Biochemist: How does a nanobody grip a largely helical surface where greasy side chains lie among charged and polar ones? The target is a heme-binding protein from Lactobacillaceae.

Target sequence: MTKYVQNRQDITLVLASQMISYGIKQATANNVQVSISVINMSGKLKAFVQMDDAAPVSVQVAIDKATSAVLLQDDSGVFESFVNDGQPAMMTTPGVLPLRGGVPIRINNSIIGAVGVSGSTSEGDLALSRSIAIYANKLIEDNQ

Starting nanobody: EVQLVESGGGLVQAGGSLRLSCVASGITIENSIMAWYRQPPGNERDWVATIADELTDYADSVKGRFTVSRDNAKNTLYLQMNSLEPEDTATYYCWDHRNQIWGQGTLVTVSS

The two are predicted to dock like this:
């Protein structure tokens, strides 16, 4: 039978909200002020927070990092490495930001959304995004 | 003085095990996001493992062989490395997100 439509999983508001709450907790515990975004499988903002002292630039950058992870279907840091390894023309790719800190949320081999963090160092943003993604996976696993 | 000091590196035969320690002083590591990185000779620093609360994640190349853990009472981060391969040869660094500091590194050499 020819398949003309497909189902895909997408992140829910409940999960996105808990990811935001966990991210604020982790950022606070790590003495940073950040913006945190959760992007759904359509590449659109699902949930967002800007901590009070997060720089204004962090708002759009957090969104763009998570959007990039959804569009790339991979960590945004993979694209950063690709650009830095001598393919700078790739910076012109529409809608993709070559900065680490965007991490997809995976169920098995499928992505259901992504989280993005901006406002600390490059490594700090990535560490926060990874911790939020790990937490999201834990919530999904515990609910099964 | 605020610092992270790695130890436990050395020369080990392939298939062997090592446990790295990262002792923090002047700061506490409880509730901090911490990570291990490694820099193979002549290469860039690569992410190895992250710990946040009790949740851990690993680079694909080390999954199932390496375990990150911490002892808050001893203010120490650990990396247990099993089934070591020559490709694991690198200087290993611990990193603390809360204070944005790196250790000085400990060299691990895995011989064939």
């Amino acid at each position: 039978m020819t398949k003309y439509v497909q189902n895909r999983q997408d992140i829910t508001l409940v999960l996105a909200s808990q990811m935001i709450s966990y991210g604020i907790k982790q950022a606070t515990a790590n003495n940073v002020q950040v913006s945190i975004s959760v992007i759904n499988m359509s590449g659109k903002l699902k949930a967002f927070v800007q901590m009070d002292d997060a720089a204004p630039v962090s708002v759009q950058v957090a969104i763009d990092k998570a959007t990039s992870a959804v569009l790339l279907q991979d960590d945004s840091g993979v694209f950063e490495s690709f650009v830095n390894d001598g393919q700078p023309a790739m910076m012109t790719t529409p809608g993709v930001l070559p900065l680490r800190g965007g991490v997809p949320i995976r169920i098995n081999n499928s992505i259901i959304g992504a989280v993005g963090v901006s406002g600390s160092t490059s490594e700090g943003d990535l560490a926060l995004s990874r911790s939020i993604a790990i937490y999201a996976n834990k919530l999904i696993e515990d609910n099964q | 003085e605020v610092q992270l000091v790695e130890s436990g590196g050395g020369l080990v035969q392939a298939g062997g095990s090592l446990r790295l320690s990262c002792v923090a002083s002047g700061i506490t590591i409880e509730n901090s996001i911490m990570a291990w990185y490694r820099q193979p000779p002549g290469n860039e620093r690569d992410w190895v493992a992250t710990i946040a609360d009790e949740l851990t994640d690993y680079a694909d190349s080390v999954k199932g062989r390496f375990t990150v853990s911490r002892d808050n009472a001893k203010n120490t981060l650990y990396l247990q490395m099993n089934s070591l391969e020559p490709e694991d040869t690198a200087t290993y660094y611990c990193w603390d997100h809360r204070n944005q500091i790196w250790g000085q590194g400990t060299l691990v050499t895995v011989s064939s």

Structural biologist: It has to cover the hydrocarbon while leaving polar groups with partners or water. Every structure and outcome here is computed, so the verdicts on binding are predictions rather than measurements. Numbering is sequential along each chain, with no antibody scheme.

Biochemist: Each mutant is compared with the parent sequence, the best so far. What does A52Y do in CDR2?

Structural biologist: It is predicted to destabilize the complex greatly. Ala52 rests against target Ser131, while tyrosine also reaches Arg130 and Ile134. New polar contacts form elsewhere, but binder Tyr37 stops packing against target Glu123, suggesting that the ring disturbs the fit.

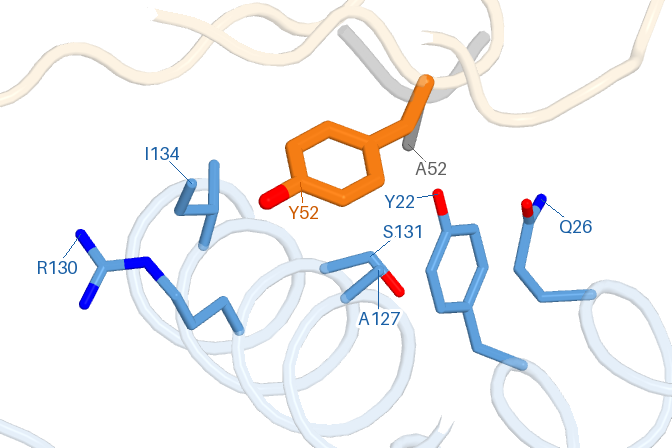
A52Y near target Arg130, Ser131 and Ile134, with the old side chain gray, the new one orange and target residues blue. These views use one predicted model apiece and draw its polar contacts as dashes; the text follows the consensus of the predictions, so the two can differ.

Biochemist: And R98K, in CDR3?

Structural biologist: Predicted stability is about unchanged. Lysine keeps arginine's contacts with target Asn30, but loses the hydrogen bond to Ala29's backbone and the packing against Asn31. Those seem dispensable.

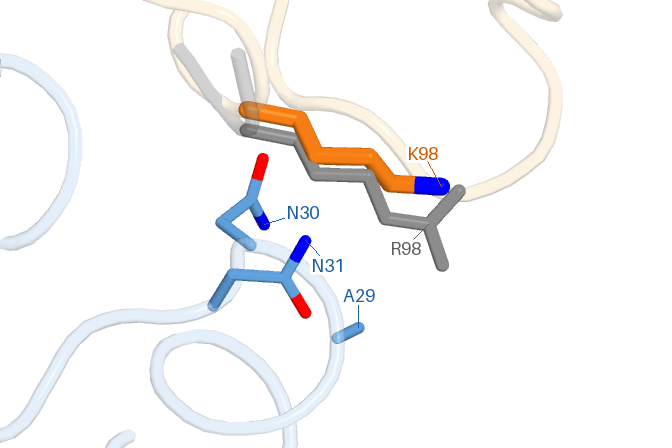
R98K beside target Ala29, Asn30 and Asn31.

Biochemist: What about I33N in CDR1?

Structural biologist: This mutation is predicted to destabilize the complex. Isoleucine lies against target Gln26, Asn30, Ala127 and Leu128. Asparagine stays with Asn30 and hydrogen-bonds to Gln26, but leaves Ala127 and Leu128. That bond probably cannot repay the lost hydrophobic contact.

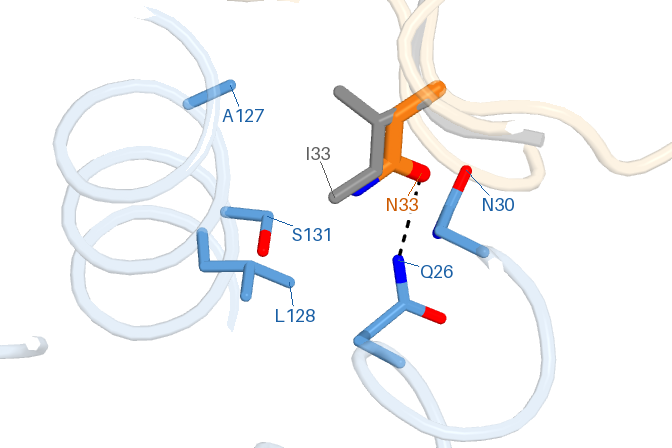
I33N with target Gln26, Asn30, Ala127 and Leu128.

Biochemist: How does D57I fare in CDR2?

Structural biologist: It is predicted to stabilize the complex and becomes the parent sequence. Both side chains meet target Ile134, but isoleucine plausibly suits that greasy neighbor better than a carboxylate, which is costly to strip of water. Elsewhere, binder His97 gains a hydrogen bond to target Ser120, and binder Ala52 slips off Ser131.

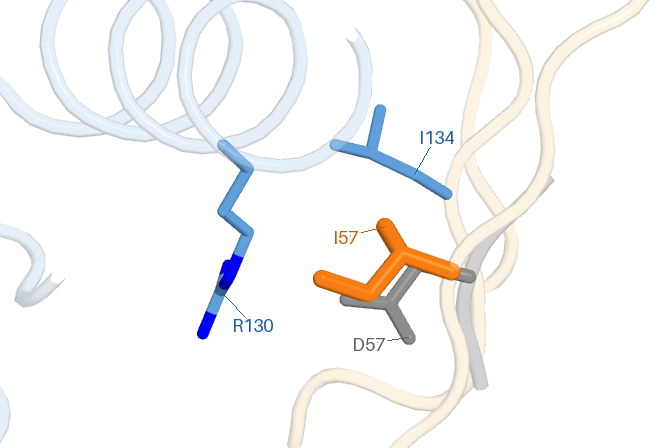
D57I next to target Arg130 and Ile134.

Biochemist: And L55V, in the same loop?

Structural biologist: The prediction is that it strongly destabilizes the complex. Leucine spans target Ile134, Tyr135 and the Lys138 side chain. Valine may be too short for that, but this mutant yields no reliable arrangement from which to read contacts.

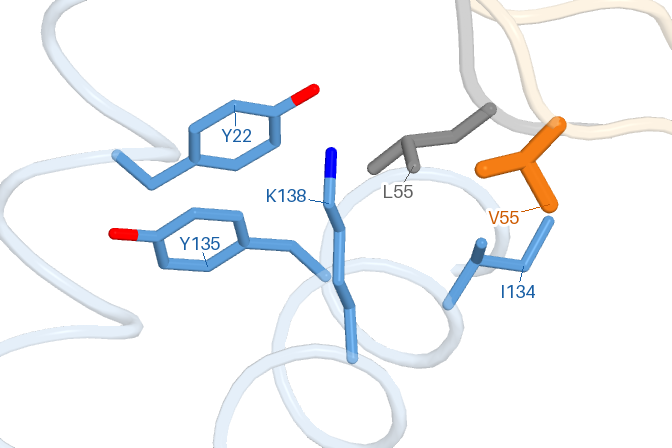
L55V near target Ile134, Tyr135 and Lys138.

Biochemist: What happens with H97S in CDR3?

Structural biologist: Serine is predicted to stabilize the complex, so it joins Ile57 in the parent sequence. Histidine contacts target Asn30, Val32, Gly124 and Leu128 and hydrogen-bonds to Ser120, whereas serine only grazes Asn30 and Gly124. The contacts don't explain the gain; perhaps the rigid, polar ring fits awkwardly.

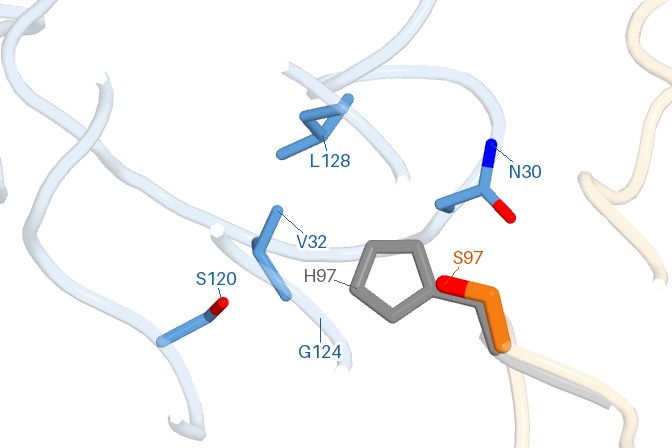
H97S among target Asn30, Val32, Ser120, Gly124 and Leu128.

Biochemist: What does R98K do with serine next door?

Structural biologist: It leaves predicted stability much as it is. The hydrogen bond to target Ala29 goes, the Asn30 contacts stay, and the backbone of binder Asn31 gains a bond to target Asn30. Arginine remains.

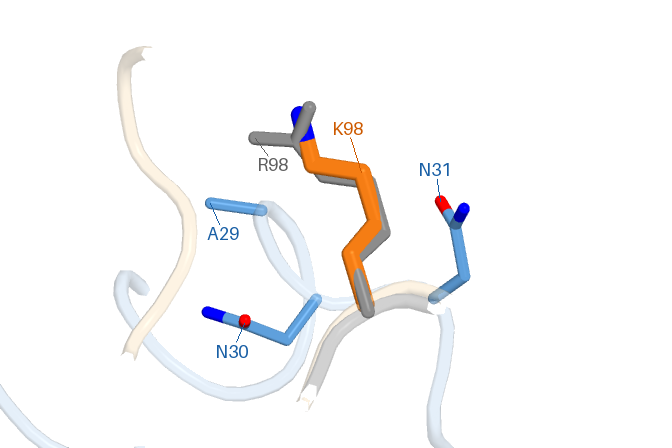
R98K with target Ala29, Asn30 and Asn31.

Biochemist: And L55V in this background?

Structural biologist: It is predicted to destabilize the complex severely. Valine keeps target Ile134 but loses Tyr135 and Lys138, which supports the idea that reach matters. Binder Asp53 also loses its hydrogen bond to target Tyr22, although binder Ile57 picks up Arg130.

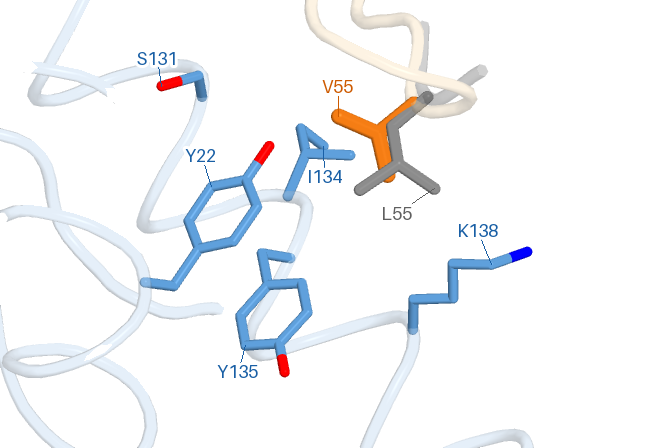
L55V with target Tyr22, Ile134, Tyr135 and Lys138.

Biochemist: What about N31G in the binder's CDR1?

Structural biologist: No real change in stability is predicted. Asparagine only brushes target Gln26, Ala29 and Asn30, so there is probably little to lose. Glycine's backbone hydrogen-bonds to Asn30, while binder Asp53 loses its salt bridge to target Lys25. The parent sequence stands.

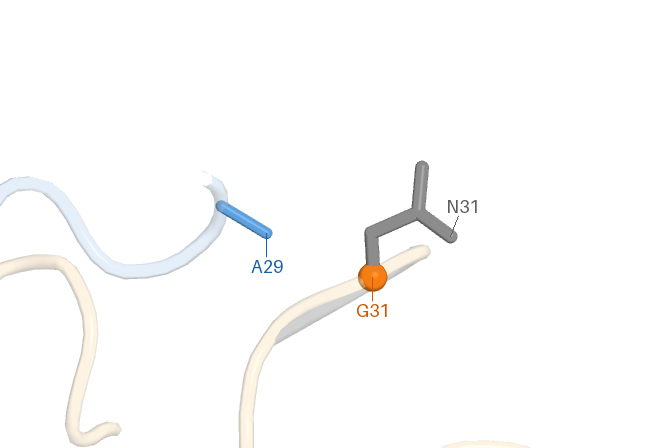
N31G near target Ala29.

Biochemist: And S97M in CDR3?

Structural biologist: Methionine is predicted to stabilize the complex and is carried forward. Where serine hardly touches, it packs against target Asn30, Val32, Gly124 and Leu128, though binder Gln100 eases off Thr121. Histidine reaches those same residues, so the advantage probably lies in filling the space with a flexible, nonpolar chain.

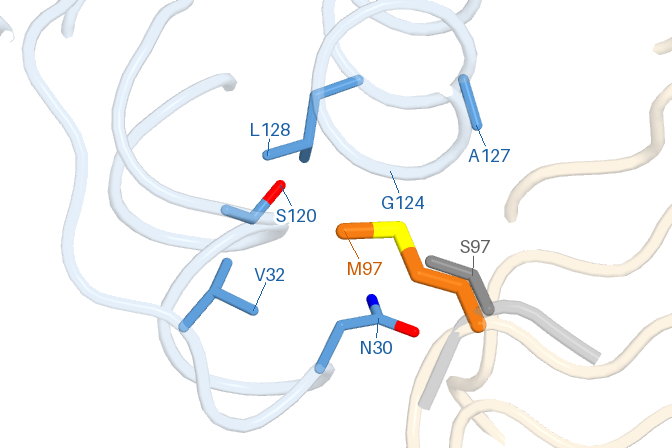
S97M among target Asn30, Val32, Gly124 and Leu128.

Biochemist: How does A52Y behave alongside Ile57 and Met97?

Structural biologist: It is predicted to destabilize the complex greatly. Alanine, back against target Ser131 in this parent sequence, gives way to a ring that packs against Gln26 and hydrogen-bonds to it. Tyrosine does poorly in both placements, suggesting too little room.

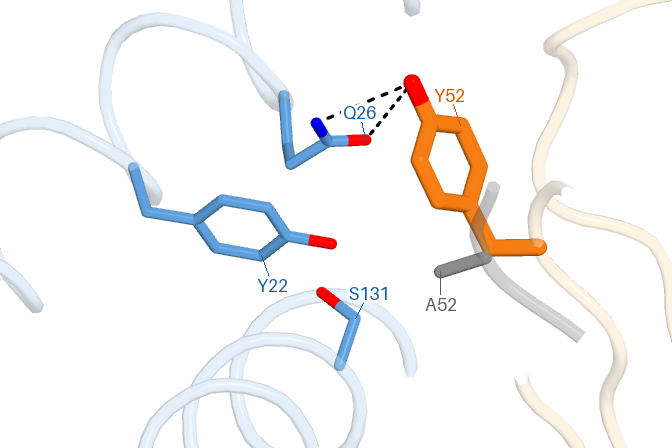
A52Y with target Tyr22, Gln26 and Ser131.

Biochemist: What about its neighbor, with D53S?

Structural biologist: That mutation is predicted to destabilize the complex. Aspartate hydrogen-bonds to target Tyr22 and Gln26 and forms a salt bridge with Lys25. Serine keeps only the Gln26 bond, presumably being too short and uncharged to serve the whole cluster.

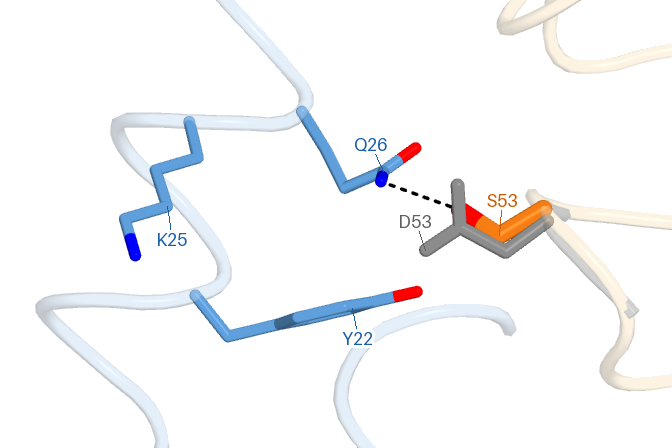
D53S facing target Tyr22, Lys25 and Gln26.

Biochemist: And Q100E in CDR3?

Structural biologist: The complex is predicted to be about as stable as before. Glutamine and glutamate both just skim target Thr121, so the added charge apparently finds no partner. Glutamine stays.

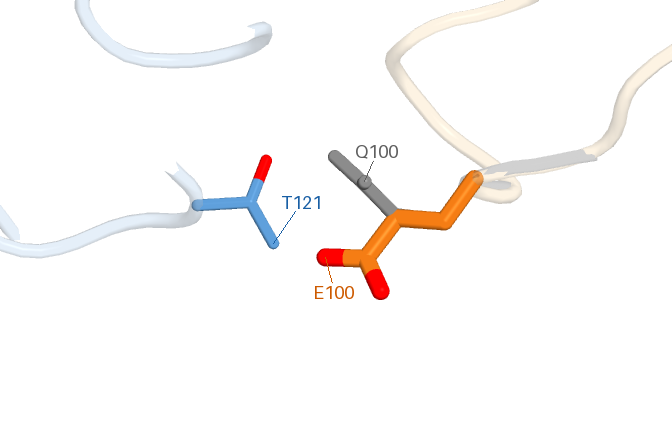
Q100E near target Thr121.

Biochemist: What does R98K do beside methionine?

Structural biologist: Predicted stability holds roughly steady, and arginine is retained. Lysine still leans on target Asn30 without bonding to Ala29's backbone. That hydrogen bond seems to add little in any of these backgrounds.

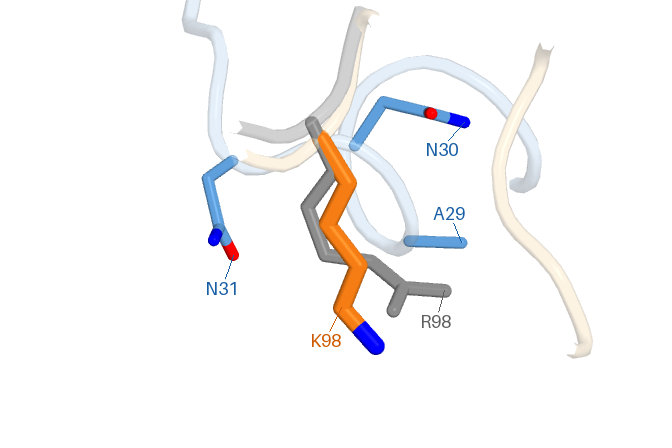
R98K against target Ala29, Asn30 and Asn31.

Biochemist: And D53Y in CDR2?

Structural biologist: Tyrosine is predicted to destabilize the complex sharply. It packs against target Gln26 but forfeits aspartate's hydrogen bonds and the Lys25 salt bridge. It does worse than serine, perhaps because it adds bulk and loses even the Gln26 bond.

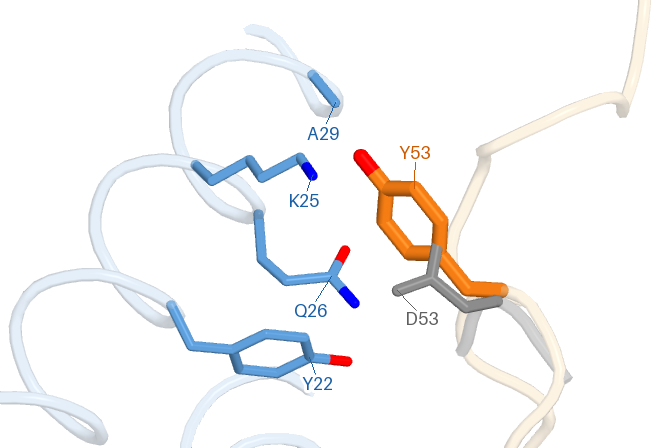
D53Y with target Tyr22, Lys25, Gln26 and Ala29.

Biochemist: What about Q100N in CDR3?

Structural biologist: It makes no appreciable difference to predicted stability and is not kept. The shorter amide, like glutamine, scarcely meets target Thr121, as one might expect at the edge of an interface.

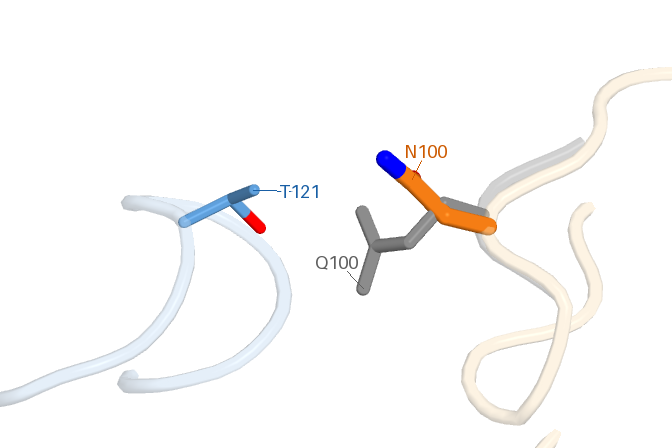
Q100N beside target Thr121.

Biochemist: Which design comes out best?

Structural biologist: The one carrying D57I/H97M, with methionine reached by way of serine. Its modelled interface is confident, and the mutations together are predicted to stabilize the complex greatly relative to the start.

Final sequence: EVQLVESGGGLVQAGGSLRLSCVASGITIENSIMAWYRQPPGNERDWVATIADELTIYADSVKGRFTVSRDNAKNTLYLQMNSLEPEDTATYYCWDMRNQIWGQGTLVTVSS

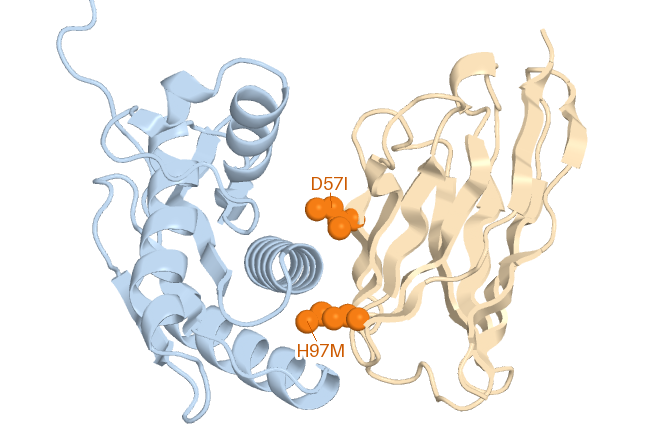
The final complex, with the target pale blue, the binder pale orange and the side chains that differ from the start as orange spheres.

Biochemist: So what does this target want from a binder?

Structural biologist: The predictions favor nonpolar side chains of the right size: binder Met97 against target Val32 and Leu128, Ile33 against Ala127 and Leu128, and Leu55 across Ile134, Tyr135 and Lys138. Isoleucine also beats aspartate at binder position 57, although it makes no clear contact in the final model. Binder Asp53 suits the polar cluster of target Tyr22, Lys25 and Gln26, and small Ala52 suits the space by Ser131.

Binder Ser32, Tyr37, Trp47 and Trp95 also contact the target, but no mutant tests them. Binder positions 31, 98 and 100 tolerate the substitutions tried. The predictions argue against bulky rings at 52 or 53, losing the carboxylate at 53, shortening 55 or making 33 polar.